Client: The target is the S-adenosylmethionine-dependent nucleotide dehydratase from Photobacterium kishitanii.

Target sequence: MSIQELVINFHMTETCNFRCEYCYATWDSNNSQQELHHSYSNIKELITKTANYFLNDNPIKQKLGYKTVRLNFAGGEPVMLGSRFIKAILLAKSLGLNTSLITNGHLLTNTIVSKISPQLDMLEISFDTADHLLADSIGRVDRKKNWLSPQRLKEIVSNYRQSNPCGMVKINTVVNKYNWEETLTATITRIMPDKWKILRVLPVYSDSLCVTQEQYNLIKNNMA

Starting minibinder: MKMYILTIIVTDDDDDDDDDDDDDDAFIKIIIVYQFGPDGSSKMYIFVFITEKNDDGDDVVKVTVYEVDDDDDGDKLLFSLSYSS

Here is the predicted structure of the unmutated complex.
């Protein structure tokens, strides 16, 4: 088996500025993973060891045949780590890793986007709805009920592409009971992402937002 | 002692999905564990889970564990096993 790029998911933190029911972060965790995001020294060592191991000959490279390694910055919301998050991306790129970010986009200011974009090979933004009431129902709002609007999404992507014309843009949409009838095609077409990934809510985290396979298939067909 | 976990998910379809949120179709799962000791030392362990079909079409999971030494003398194979699911 051979793959072109090995993707390593780095969950920098479990904290998030949104409270989505299907968020990856565990809500019961008080363990040592949260302590890593407080120490840039540990983040730096982790990234450096990861780059040294995976960019050089190793048993996994021998089996999978990958040519490049990408560090994917994820977690709850990586942008909440501020300067540590920015320094971590720049470090990873300087060590020869490709870089990507999964974010809800809400905390991305134009200043932050300008600082990271030249060293960010892929920007993945979670965008589940173009309707503010649906975003509130899903929990993709902050404490003041502010959200990532379609207009702000377009602005973020435009700023990213201006700073990195070769950068890849992905949009991730999680299908749930609130948005399964919503048509996002017009919004996504204005963005023109390189990939639009459509995901189904998994019952392992919460069954209150699940859709049927038939509903999921309808949405995917409408988005083709 | 403090631990941190990174993940690698590889699927065997054409969709280049690099996220953790699609791991129920994964062909290979890798868990990287960092241990940070109280003296500032760190160790790295790599757990490799490979799911393959046997000749009868059953899923077989092979687990291999490596310890990555600070001296970089190469990986140390700790164990390897297989099981059917």

Consultant: All structures and changes in binding discussed here come from computation, not measurement.

Client: What does the binder edit D20V do in round one?

Consultant: Predicted affinity is about the same, so the starting design remains the current lead. Asp20, in the binder's long acidic loop, rests against target Asn9, while valine only grazes target His11 and Tyr24. Binder Asp19 also leaves target Ile102 and the like-charged Glu124. These loop contacts seem to matter little on balance.

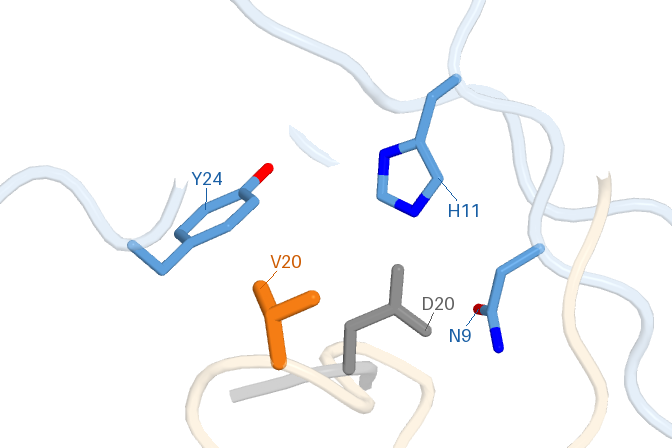
D20V with target Asn9, His11 and Tyr24, showing the old side chain in gray, the new one in orange and target residues in blue. Each close-up shows one of several predicted models, with close polar atoms joined by dashes; the text goes by what most predictions agree on, which may be fewer bonds.

Client: And L6I+V68T in round two?

Consultant: The pair is computed to be unfavorable and is dropped. Leu6, in the binder's first strand, nestles against target Ile8, Phe10 and Leu46, which isoleucine hardly reaches. The binder repositions, and its Thr7 loses the backbone hydrogen bonds to target Asn9. Thr68, in the fourth strand, still meets target Tyr53 as valine does. Branching close to the backbone may fit poorly at position 6, but the edits are not separated.

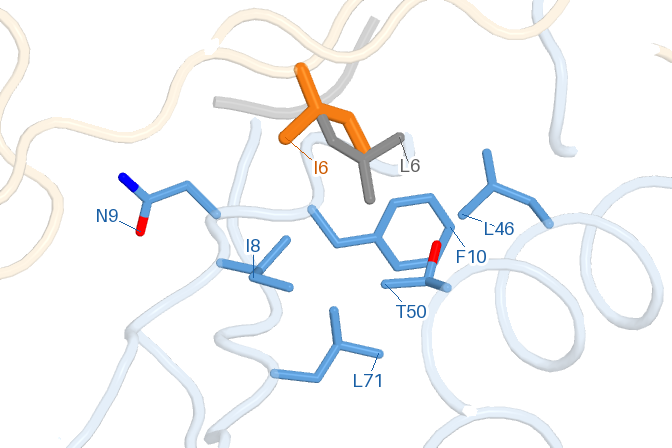
L6I with target Ile8, Asn9, Phe10 and Leu46.

Client: How does D17K fare in round three?

Consultant: Predicted affinity is essentially unchanged, and the current lead stays. Binder Asp17 forms a salt bridge with target Lys197, whereas lysine finds no lasting partner. Tolerance of a charge reversal suggests that this loop bridge is dispensable, perhaps because exposed ion pairs compete with water.

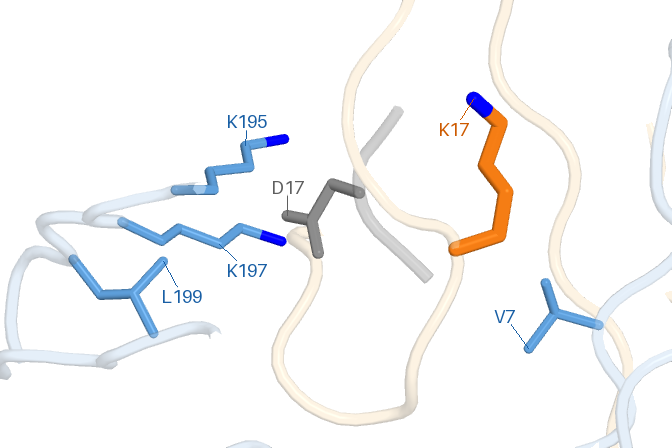
D17K with target Val7, Lys195, Lys197 and Leu199.

Client: What comes of D18L+D20T in round four?

Consultant: The pair is computed to be neutral and is not kept. Binder Asp18 gives up a salt bridge with target Lys170, along with an awkward closeness to Glu5, and leucine settles against target Asn9, His11 and Tyr24. Thr20 only skims target Leu199 and Leu202. Meanwhile binder Asp16 gains a bridge to target Arg70, so the loop appears to trade one set of partners for another.

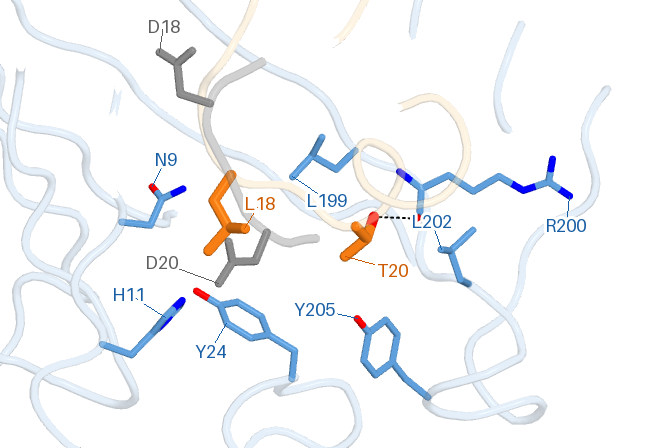
D18L+D20T with target Asn9, His11, Tyr24, Leu199 and Leu202, the old binder overlaid on the new pose.

Client: What about D72G in round five?

Consultant: Predicted affinity is higher, and this becomes the current lead. Asp72, in the loop after the binder's fourth strand, has no consistent partner, but glycine makes a backbone-to-backbone hydrogen bond with target Tyr53. As the binder resettles, its Asp70 and Asp71 gain hydrogen bonds involving backbone atoms, with target Lys49 and Asn52 respectively. Glycine allows backbone angles that other residues resist, which probably lets the loop lie against this helix.

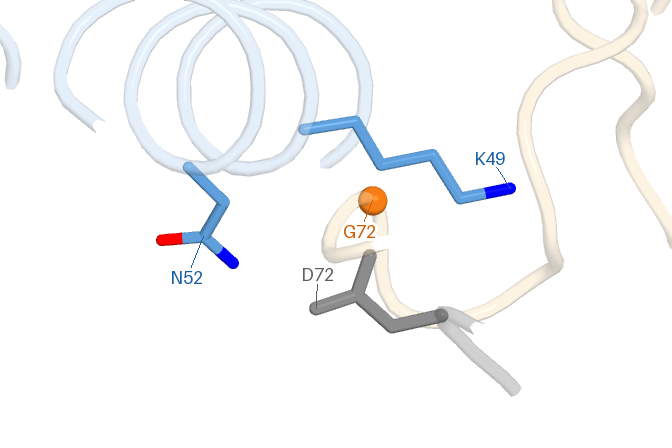
D72G with target Lys49 and Asn52, the old binder overlaid on the new pose.

Client: How does I8M compare in round six?

Consultant: It gives much lower predicted affinity and is set aside. Ile8, in the binder's first strand, fits against target Leu6, Val7, Ile8 and Phe54. Methionine keeps these except Val7, but the binder moves and its Val10 leaves target Met1. The contacts alone hardly explain so large a drop. The site may need isoleucine's compact, branched, nonpolar shape.

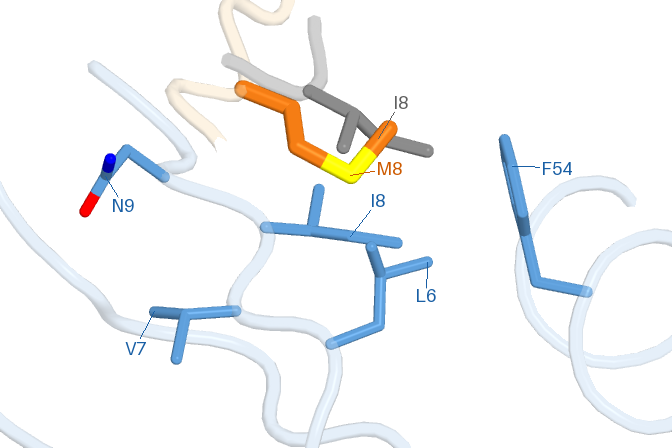
I8M with target Leu6, Val7, Ile8, Asn9 and Phe54.

Client: Round seven is V63A+V68I. What happens?

Consultant: Predicted affinity is lower, so the current lead holds. Both edits lie in the binder's fourth strand. Val63 lightly brushes target Leu218, and alanine loses that touch. Ile68 still leans on target Tyr53, but binder Met44 no longer does. Either the smaller side chain at 63 or crowding around that tyrosine could be responsible.

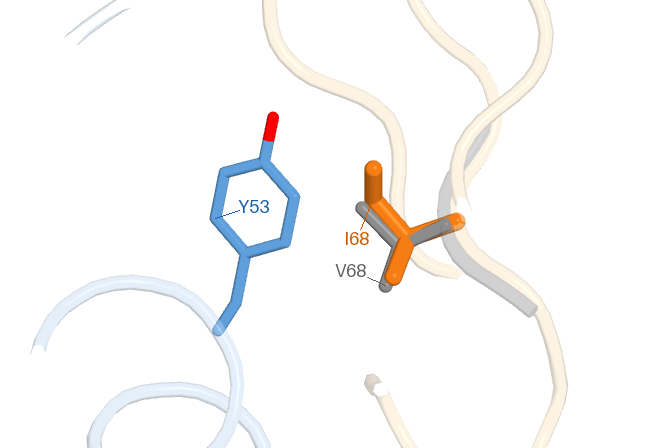
V68I with target Tyr53.

Client: And Q35L in round eight?

Consultant: There is no appreciable change in predicted affinity, and the edit is left behind. Gln35, in the binder's second strand, lies against target Met223, while leucine makes no stable contact. That contact seems expendable, and a greasier side chain does not automatically engage a nearby methionine.

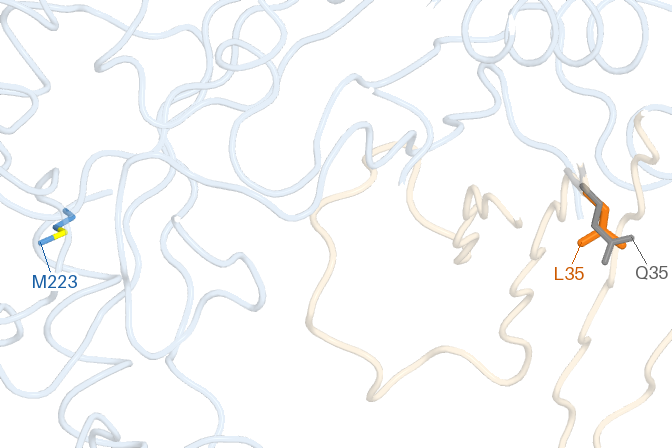
Q35L with target Met223.

Client: What does Y34V do in round nine?

Consultant: Predicted affinity stays level, so the current lead is retained. Tyr34, also in the binder's second strand, lies along target Leu46 and Lys49 and hydrogen-bonds to Thr50 and the helix backbone. Valine keeps only the nonpolar contact with Leu46. The binder adjusts its position, with its Tyr4 reaching target Asn42 and its Met44 leaving target Tyr53. The tyrosine's hydrogen bonds apparently add little net benefit.

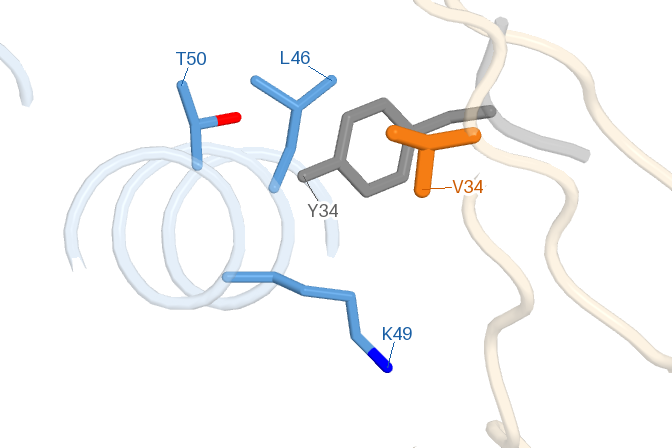
Y34V with target Leu46, Lys49 and Thr50.

Client: How about I46F in round ten?

Consultant: This edit is computed to be strongly unfavorable and is discarded. Ile46, in the binder's third strand, sits among target Tyr53, Phe54 and Ile60. Phenylalanine loses Phe54, the binder is displaced, and binder Met44 comes off target Tyr53. The rigid ring is probably too bulky here, and a new salt bridge from binder Asp16 to target Lys195 does not make up for it.

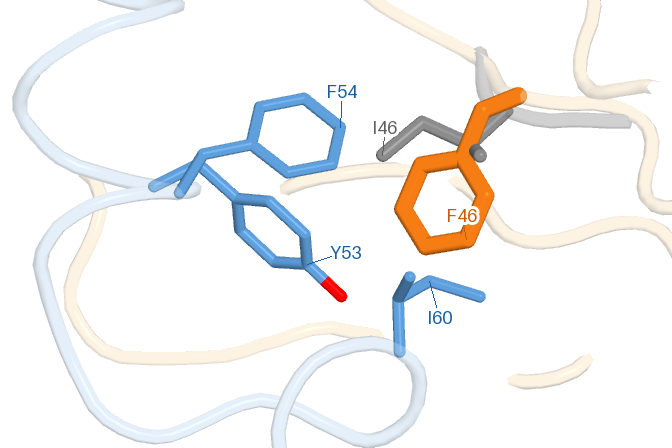
I46F with target Tyr53, Phe54 and Ile60.

Client: Where does Y4H land in round eleven?

Consultant: It roughly matches the current lead in predicted affinity and is not adopted. Tyr4, in the binder's first strand, contacts target Leu46 and His38, hydrogen-bonding to the latter. Histidine keeps Leu46, meets target Phe10 and Leu36, and bonds to the backbone of target His11. Either ring seems to serve, as each offers a flat face and a polar group.

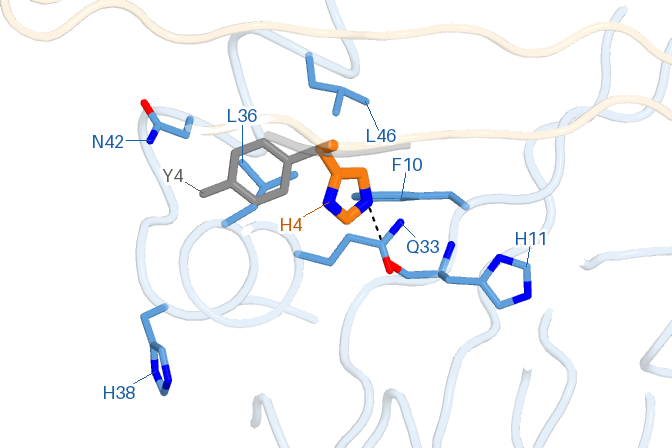
Y4H with target Phe10, His11, Leu36, His38 and Leu46.

Client: What is the result of I8T+Y66S in round twelve?

Consultant: Predicted affinity is far lower, and neither edit is carried forward. Binder Thr8 keeps target Leu6 and hydrogen-bonds to the Val7 backbone, but loses target Ile8 and Phe54. In the binder's fourth strand, serine gives up Tyr66's contact with target Pro59, and the whole binder moves. Both edits strip away nonpolar surface, so either could be at fault, although the result fits the sensitivity of position 8 seen with methionine.

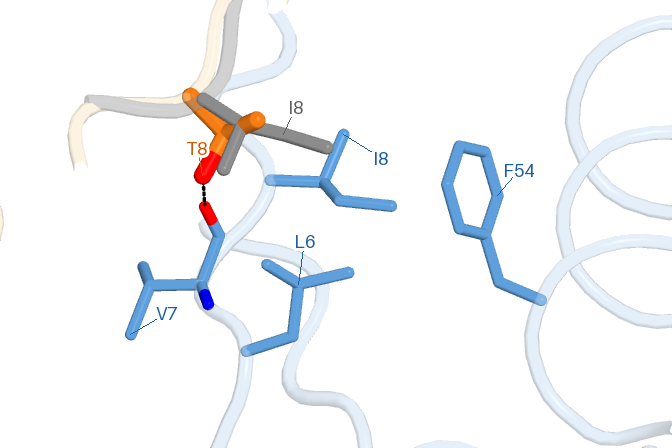
I8T with target Leu6, Val7, Ile8 and Phe54.

Client: And F47M+F49M in round thirteen?

Consultant: Together they are computed to be unfavorable, so both phenylalanines stay. From the binder's third strand, Phe47 covers target Ile219 and Met223, and Phe49 covers target Leu218. Neither methionine holds a contact, and the binder sits differently. Broad, rigid rings probably suit this helical surface better than flexible chains, though their separate contributions are unknown.

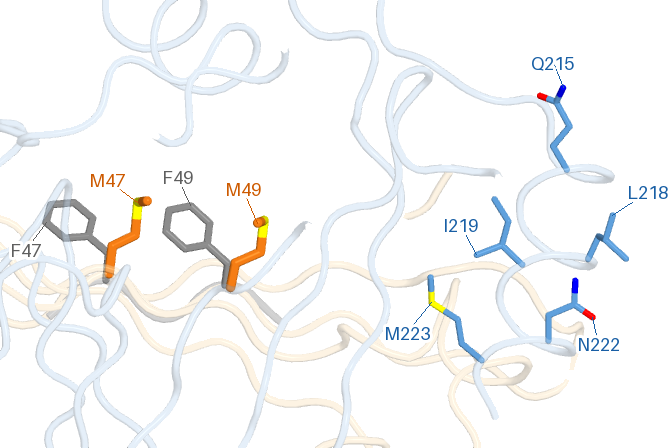
F47M+F49M with target Gln215, Leu218, Ile219, Asn222 and Met223.

Client: What does L6R bring in round fourteen?

Consultant: It brings much lower predicted affinity, and the current lead stands. Arginine abandons the leucine's contacts with target Ile8, Phe10 and Leu46 and merely grazes target His11. The binder shifts, its Thr7 loses the backbone bonds to target Asn9, and its Ile8 leaves target Phe54. A long, charged side chain is costly to bury. Since the same strand pairing also breaks in the isoleucine variant, leucine's particular fit probably helps hold it.

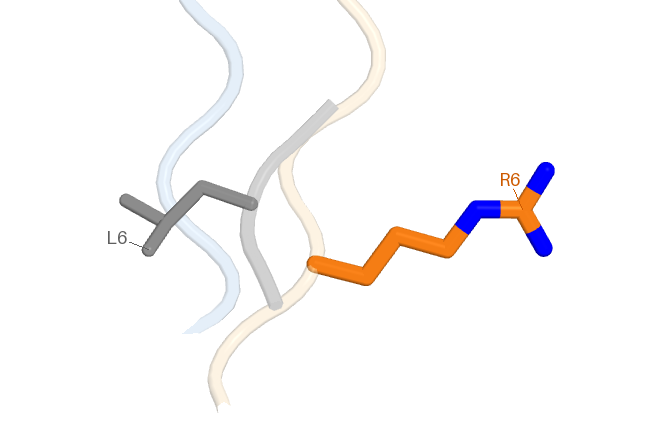
L6R, with the old binder overlaid on the new pose and no target residue near enough to draw.

Client: How does A26R do in round fifteen?

Consultant: It is computed to be highly unfavorable and is not retained. Ala26, just before the binder's second strand, has no regular contact with the target. Arginine reaches target Met1, but the binder is repositioned: its Leu6 leaves target Ile8, its Val10 leaves target Met1, and its Thr7 loses the backbone-to-backbone bond with target Asn9. The added bulk or charge may disturb the first strand's seating.

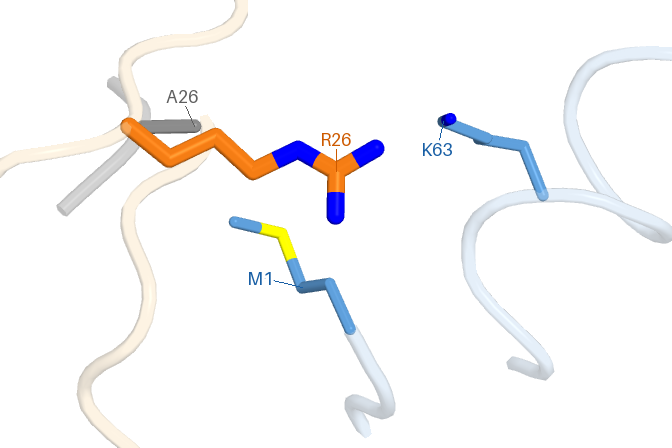
A26R with target Met1 and Lys63.

Client: What about I9N+D73K in round sixteen?

Consultant: The pair is computed to be favorable and becomes the current lead. Neither original residue engages the target consistently. Asn9, in the binder's first strand, only just reaches the target's own Asn9, while Lys73, beside binder Gly72, lies against target Asn52. Binder Val10 loses target Met1. Lysine may give the loop extra purchase on the helix and offset neighboring acidic charges, but neither edit can be credited alone.

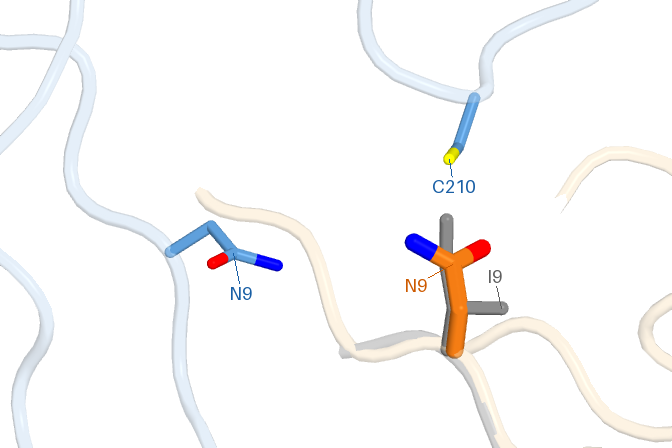
I9N with target Asn9 and Cys210.

Client: And D20V+I50D in round seventeen?

Consultant: Predicted affinity barely moves, so the current lead is unchanged. Binder Asp20 has only a glancing contact with target Lys197, and valine has no persistent one. In the binder's third strand, Ile50 rests against target Lys63, and aspartate replaces that with a salt bridge. Lysine has both a hydrocarbon stem and a charged tip, which may explain why either partner serves.

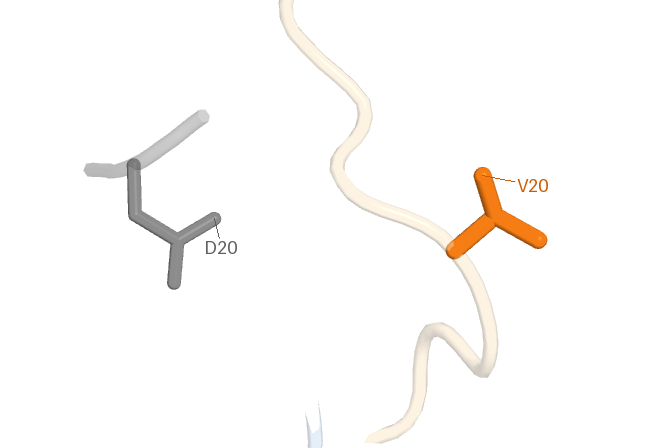
D20V, with the old binder overlaid on the new pose and no target residue near enough to draw.

Client: Which design is best overall?

Consultant: The one from round sixteen, carrying I9N+D72G+D73K. Its predicted affinity is much higher than the starting design's, and its interface is modelled with confidence.

Final sequence: MKMYILTINVTDDDDDDDDDDDDDDAFIKIIIVYQFGPDGSSKMYIFVFITEKNDDGDDVVKVTVYEVDDDGKGDKLLFSLSYSS

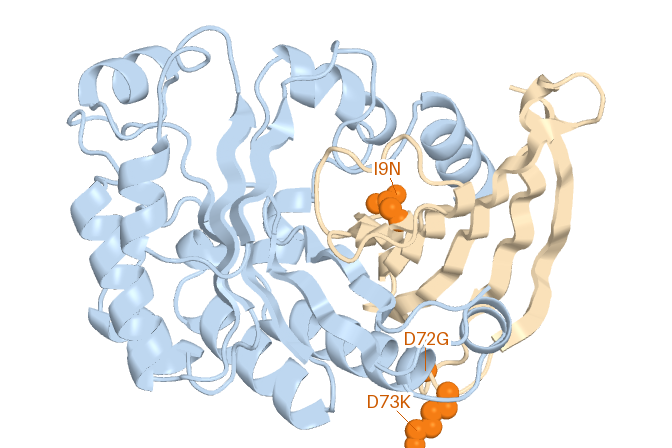
The whole final complex, with the target in pale blue, the binder in pale orange and side chains that differ from the start as orange spheres.

Client: So what does this target want from a binder?

Consultant: The predictions favor a first strand that pairs with target Asn9 through binder Thr7, flanked by closely fitting aliphatic side chains: Leu6 against target Ile8, Phe10 and Leu46, and Ile8 against target Leu6, Ile8 and Phe54. They also favor isoleucine at binder position 46, facing target Tyr53, Phe54 and Ile60, and glycine at 72 to bring the loop backbone to that helix. From paired edits, they lean toward phenylalanines at 47 and 49 over target Leu218, Ile219 and Met223, and toward Asn9 with Lys73 in the binder.

Binder positions 4, 34, 35 and 50 and the acidic loop at 17, 18 and 20 tolerate the substitutions tried without a predicted gain. The models argue against arginine at 6 or 26, methionine at 8, phenylalanine at 46, and trading nonpolar contacts at 8 and 66 together for small polar side chains.